# Fitting a helix to an acidic patch on an RNA phosphodiesterase

A surface rich in glutamate and aspartate poses an awkward chemical problem. Its carboxylates are already well solvated, so a binder that covers them must replace the water it displaces while finding nonpolar surface to bury between the charges. The site here, on RNA 2',3'-cyclic phosphodiesterase from Pseudomonadota, was of this kind, and the starting design was a 78-residue minibinder. All structures and outcomes below were computed, and none was measured in an experiment.

Target sequence: MRLFVALDLPWEVKEELSELSCNIPGARWVPTDNFHLTLRFIGEASRLQAEEIDLALATLRGRSFAFSLNGLGWFEKAGRVSTLWAGVERNADLARLQAKVETALHRVGLAPDRRRFTPHVALARMDVPVSAAITNFVQANNLYRSAPIRADNVTLFSSFLGKDQPTYTPEAEYALG

Starting binder: NNDDDGDDDDSLEKIIDKIRKILWYLRQYLILVKKAEKKREFLLRKVDPSDEKARATIERNFEIALAKILAQFIKDIQ

The binder's first helix lay across the target's helical residues around Asp54, a strand running through Thr169 to Glu173, and another helix bearing Trp11. Each variant was made from the best design so far, the current lead, and compared with it.

## 1. F42L

The F42L variant was predicted to bind much worse than the starting design. The binder's Phe42 had rested against the target's Trp11, Glu12 and Glu15, whereas with leucine no reliable binding arrangement emerged. An aromatic ring offers a broad, flat face to a tryptophan and to the methylenes of glutamates, and leucine probably could not cover that surface.

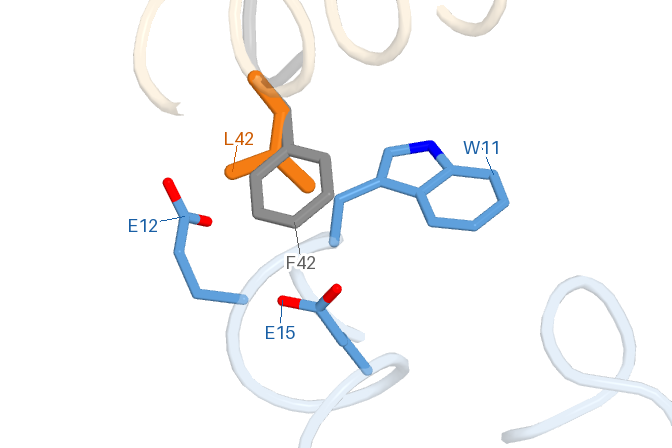
F42L, overlaid on the earlier design's pose near Trp11, Glu12 and Glu15, with the old side chain in gray, the new one in orange and target residues in blue. Only one of the repeated predictions is pictured each time, with dashes for its possible hydrogen bonds; the text goes by what most predictions agree on, which may be fewer bonds.

## 2. I31L

I31L was computed to be favorable, and this variant became the current lead. The binder's Ile31 had touched Pro170, Ala172 and Glu173 on the target strand, and leucine reached Glu171 as well. Nearby, the binder's Arg27 gained a hydrogen bond to the backbone of Glu171, and its Leu32 met Thr169, although its Lys35 lost a salt bridge to the target's Asp8. Leucine branches farther from the backbone than isoleucine, which may have let the helix settle more snugly against the strand.

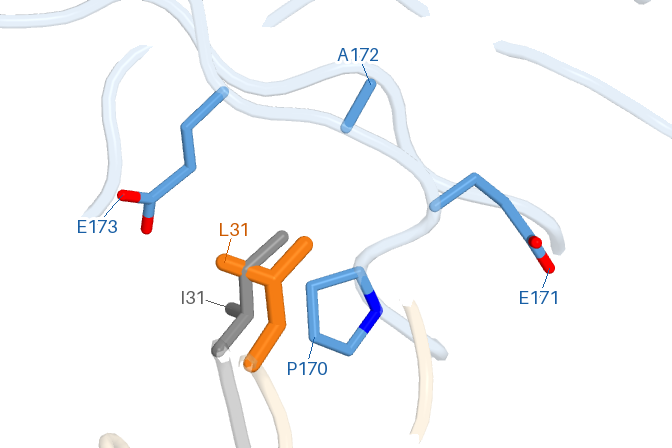
I31L beside the target's Pro170, Glu171, Ala172 and Glu173.

## 3. L31P

L31P was predicted to destabilize the complex severely. Leucine's fit against the target's Pro170 through Glu173 gave way to a model with no dependable placement of the binder. Proline lacks the amide hydrogen needed for helical hydrogen bonding, so it probably distorted the binding helix besides removing a well-fitted side chain.

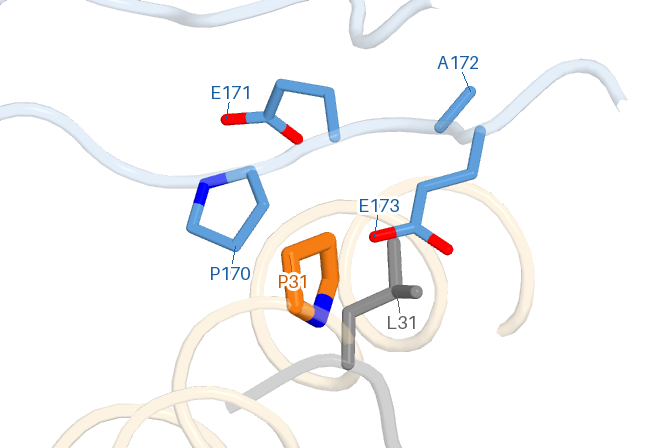
L31P, superimposed on the earlier design's pose, with the target's Pro170 through Glu173.

## 4. Y25D and Q28R

With Y25D and Q28R together, the binder was predicted to bind better, and both edits were carried into the current lead. The binder's Gln28 had touched the target's Thr169 and hydrogen bonded to Glu171. Arginine lay against both and formed a salt bridge with Glu171, a natural match for an acidic strand.

Asp25 made no lasting contact, giving up the tyrosine's packing and hydrogen bond with the target's Arg47, while the binder's Lys21 came to rest against that arginine. The new salt bridge was a plausible source of the gain, but neither edit was tested alone.

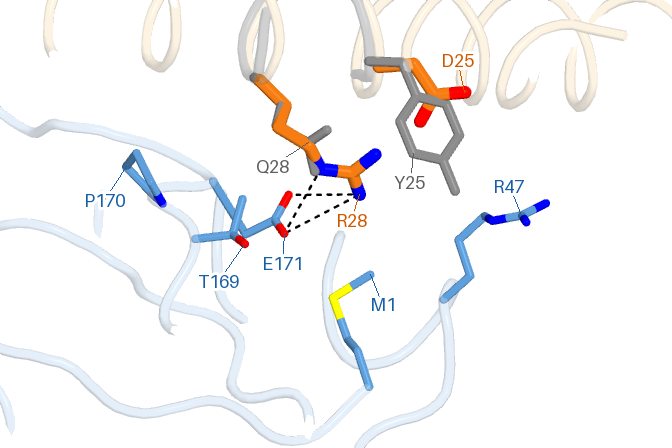
Q28R and Y25D near the target's Arg47, Thr169, Pro170 and Glu171.

## 5. L31R and F42M

Combining L31R with F42M was computed to be strongly unfavorable. On the target, Arg31 lost leucine's contact with Glu171 and formed no salt bridge in return, while Met42 kept Trp11 but let go of Glu12 and Glu15. The binder's Lys34 and Arg45 also lost their salt bridges to Glu173 and Glu12. Both nonpolar patches had been disturbed, so the cost could not be assigned to either edit.

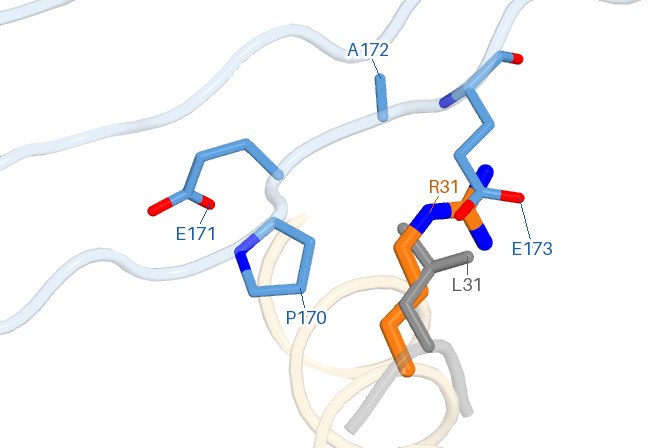
L31R against the target's Pro170 through Glu173.

## 6. K21W and K39V

The variant carrying K21W and K39V was predicted to bind worse. Tryptophan removed the like-charge pairing between the binder's Lys21 and the target's Arg47, kept the packing there and reached the target's Met1. Val39 still touched the target's Trp11, as lysine had. These contacts did not explain the decline, though valine's low helix propensity may have contributed.

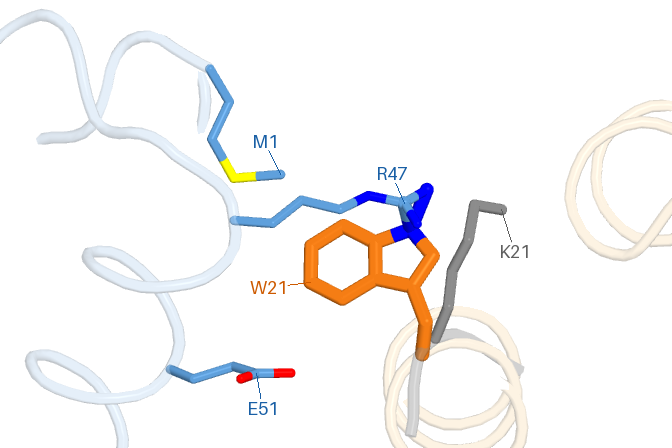
K21W near the target's Met1, Arg47 and Glu51.

## 7. R28N and L31I

R28N with L31I was predicted to destabilize the complex greatly. The short, neutral Asn28 hydrogen bonded to the backbone of the target's Pro170, but arginine's salt bridge with Glu171 and its packing on the strand were gone. Ile31 no longer reached Glu171 either, and the binder's Leu32 left Thr169. Isoleucine had already compared poorly with leucine in variant 2, so asparagine was probably not solely responsible.

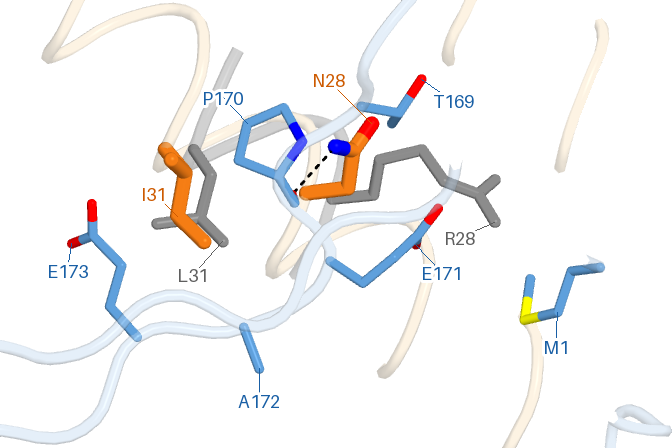
L31I and R28N along the target's Thr169 through Glu173.

## 8. R20Y

R20Y left predicted binding essentially unchanged, and the current lead was kept. The binder's Arg20 had only grazed the target's Glu51, and tyrosine did the same. Trading a cation for an aromatic ring apparently mattered little this far out on the rim.

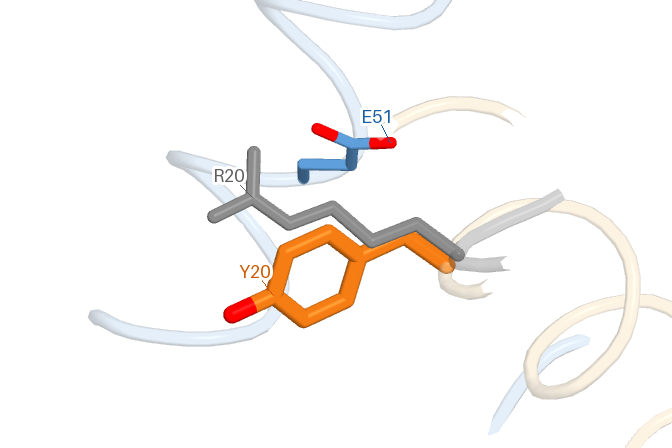
R20Y next to the target's Glu51.

## 9. F42L and K46L

The pairing of F42L and K46L was predicted to bind far worse. Leu42 touched only the target's Trp11, and Leu46 could not replace lysine's salt bridge with Glu15. The binder shifted, and farther along the helix its Arg27 and Leu31 lost their contacts with the target's Glu171. F42L alone had been very costly in variant 1 and might have accounted for much of this result.

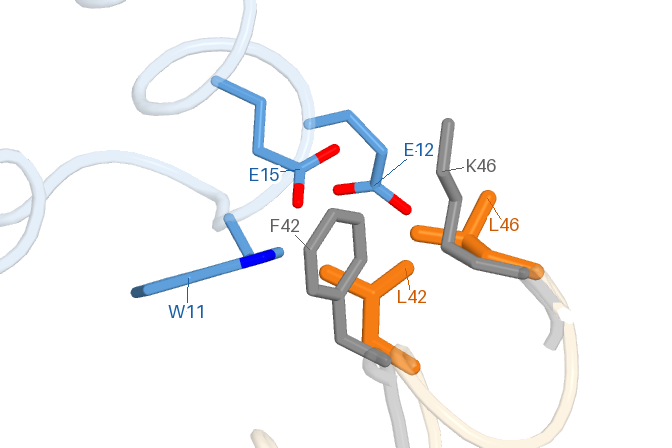
F42L and K46L facing the target's Trp11, Glu12 and Glu15.

## 10. D17P and W24F

Together, D17P and W24F were computed to be unfavorable. The binder's Trp24 had spread across the target's Ala50, Glu51, Asp54, Leu156 and Glu171, donating a hydrogen bond to the last. Phenylalanine, smaller and without the indole NH, kept only Asp54. Pro17 lost just a faint contact with the target's Arg47, but it may also have strained the helix, so the ring change was not the only suspect.

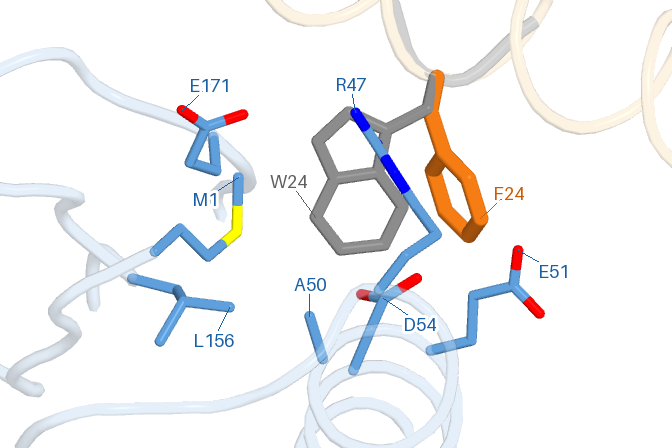
W24F among the target's Ala50, Glu51, Asp54, Leu156 and Glu171.

## 11. D17E

D17E was computed to be roughly neutral and was not adopted. The binder's Asp17 had brushed the target's Arg47, and the longer glutamate found no steady partner. An opposite charge in the neighborhood was evidently not enough to produce a salt bridge.

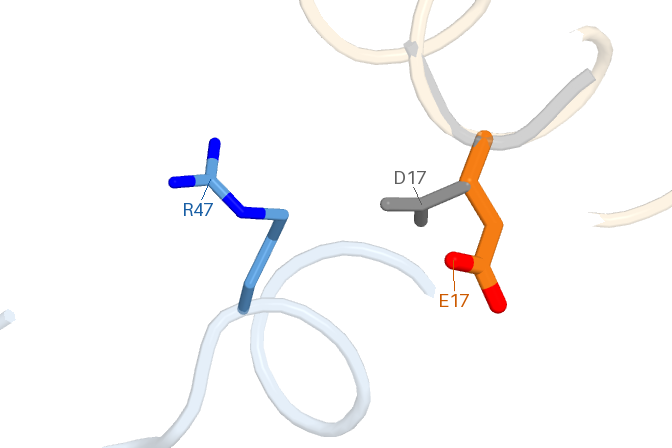
D17E near the target's Arg47.

## 12. K34R and K35R

Introducing K34R and K35R made little difference to predicted binding, so the current lead stood. Arg34 lost lysine's salt bridge to the target's Glu173. Arg35 kept the bridge to the target's Asp33 and added another to Asp8, a hydrogen bond to the Asp33 backbone and packing on Pro170, but it also approached the target's positively charged Lys14. Gains and losses may have cancelled, or these exposed pairings may simply have been worth little.

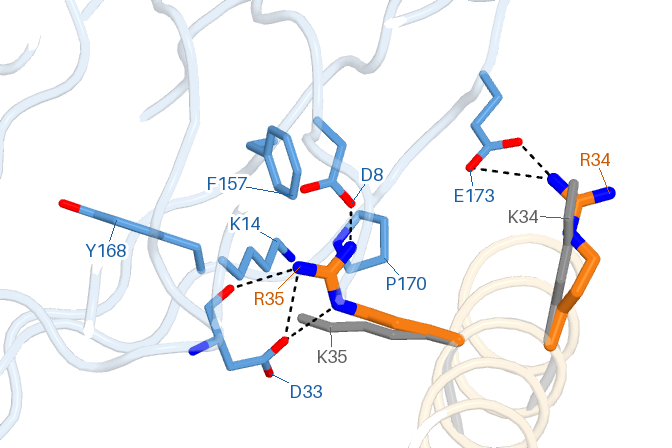
K35R and K34R with the target's Asp8, Lys14, Asp33, Pro170 and Glu173.

## 13. R20H and W24H

R20H plus W24H was predicted to destabilize the complex. His24 only skimmed the target's Glu51 and Asp54, losing tryptophan's broad packing and its hydrogen bond to Glu171. His20 lost a marginal contact with Glu51. Since position 20 had tolerated tyrosine, the smaller ring at 24 was the likelier cause.

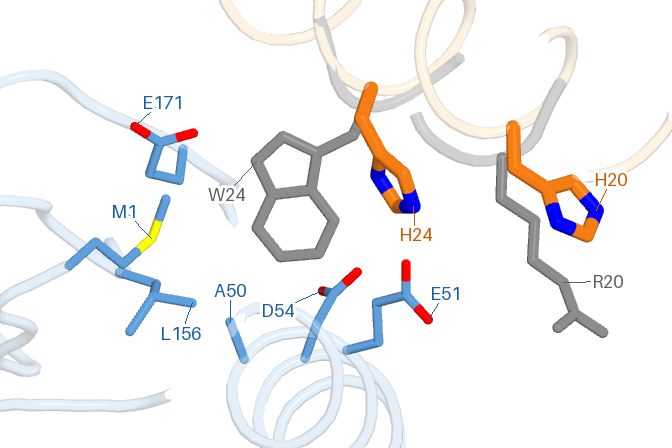
W24H and R20H near the target's Ala50, Glu51, Asp54, Leu156 and Glu171.

## 14. K21Y

The K21Y variant was predicted to bind about as well as the current lead, which stayed in place. Tyr21 lay against the target's Arg47 without lysine's like charge and added a hydrogen bond involving the backbone, while the binder's Arg20 gained a salt bridge to the target's Glu51. The contacts looked more attractive, yet brought no computed benefit, suggesting that this edge contributed little.

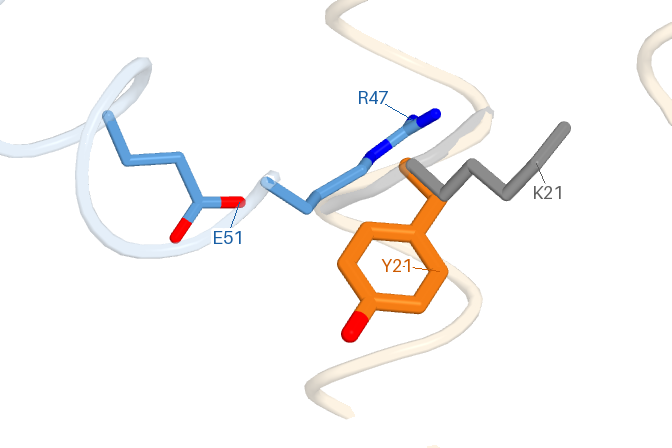
K21Y beside the target's Arg47 and Glu51.

## 15. L31A and K46A

A variant with L31A and K46A was predicted to bind worse. Alanine's methyl group at 31 reached only the target's Pro170, giving up Glu171, Ala172 and Glu173, and Ala46 lost the salt bridge to the target's Glu15. Alanine suits helices well, so lost contact was a likelier explanation than lost structure, although the two edits' shares remained unknown.

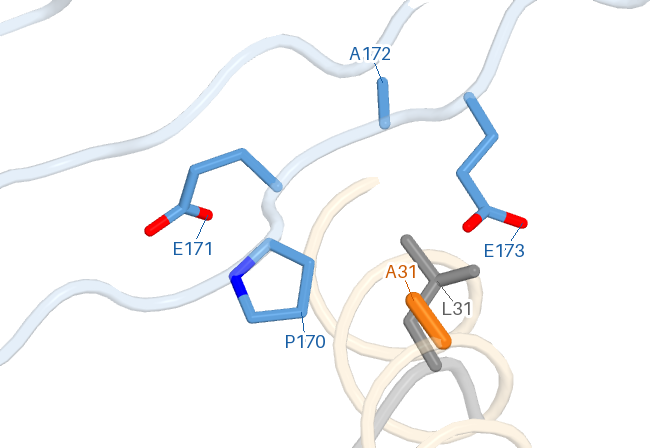
L31A opposite the target's Pro170 through Glu173.

## 16. K21Q and L31K

K21Q combined with L31K was computed to be unfavorable. Gln21 kept only slight contact with the target's Arg47. Lys31 touched the target's Pro170 and formed a salt bridge with Glu173, but lost Glu171 and Ala172, and the binder's Lys34 lost its own bridge to Glu173. The new lysine thus seemed to take over an existing charge pair at the expense of leucine's packing.

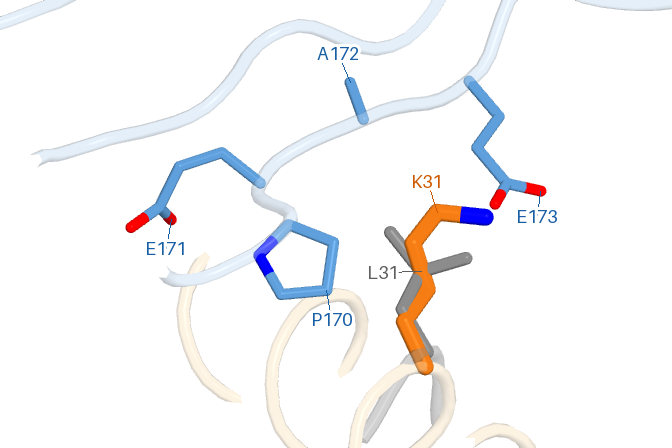
L31K alongside the target's Pro170 through Glu173.

## 17. K34R

On its own, K34R had no appreciable effect on predicted binding and was not retained. This time the binder's Arg34 preserved the salt bridge that lysine had made with the target's Glu173, so either cation appeared able to serve.

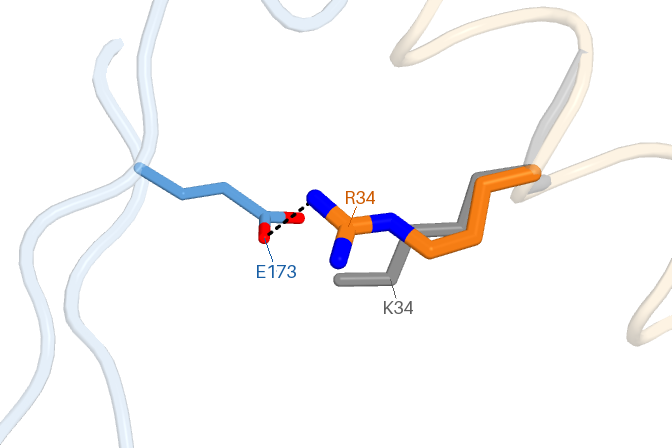
K34R with the target's Glu173.

## 18. K35N

K35N was predicted to leave the stability of the complex about the same. The binder's Lys35 had formed a salt bridge with the target's Asp33, whereas asparagine merely brushed Pro170 and Glu173. At the same time, the binder's Lys46 gained packing against the target's Glu15. The bridge to Asp33 appeared dispensable, and the current lead remained.

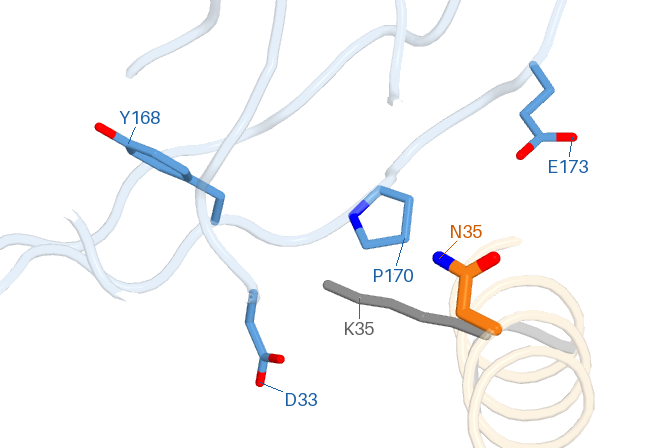
K35N near the target's Asp33, Tyr168, Pro170 and Glu173.

## What this target wants from a binder

The best design was variant 4, carrying I31L, Y25D and Q28R. It was predicted to bind far better than the starting design, and its interface was modelled with confidence.

Final binder: NNDDDGDDDDSLEKIIDKIRKILWDLRRYLLLVKKAEKKREFLLRKVDPSDEKARATIERNFEIALAKILAQFIKDIQ

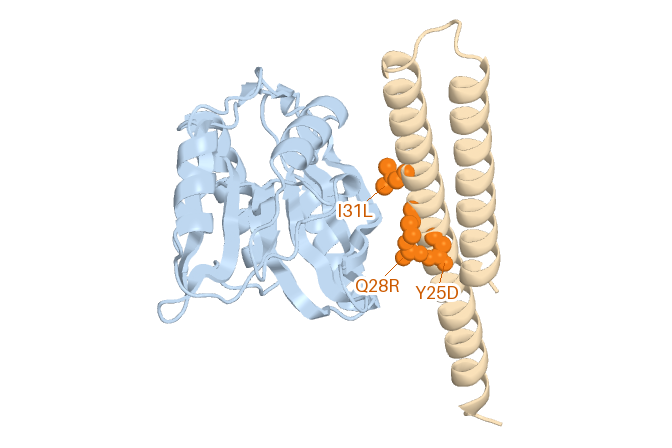
The final complex, with the target in pale blue, the binder in pale orange and the side chains that differ from the start as orange spheres.

The predictions favored a helix anchored by well-fitted nonpolar side chains. The binder's Phe42 covered the target's Trp11, Glu12 and Glu15, and its Leu31 fitted the strand from Pro170 to Glu173 better than the isomeric isoleucine. Both preferences were supported by single edits. The binder's Trp24 combined a large ring with a hydrogen bond donor for the target's Glu171, though its replacements were tested only in pairs.

Around these anchors, the favored design placed long cations against acids. The binder's Arg28, introduced together with Asp25, paired with the target's Glu171, while Arg27, Lys34, Arg45 and Lys46 met Asp54, Glu173, Glu12 and Glu15, respectively. Not every charge pair counted, however, and binder positions 17, 20, 21, 34 and 35 each accepted a substitution with little predicted effect.

The predictions argued against proline within the binding helix, smaller rings at 24, nonaromatic replacements at 42, and small or charged side chains at 31. Despite the target's acidity, they favored keeping the nonpolar anchors intact and arranging positive charge around them.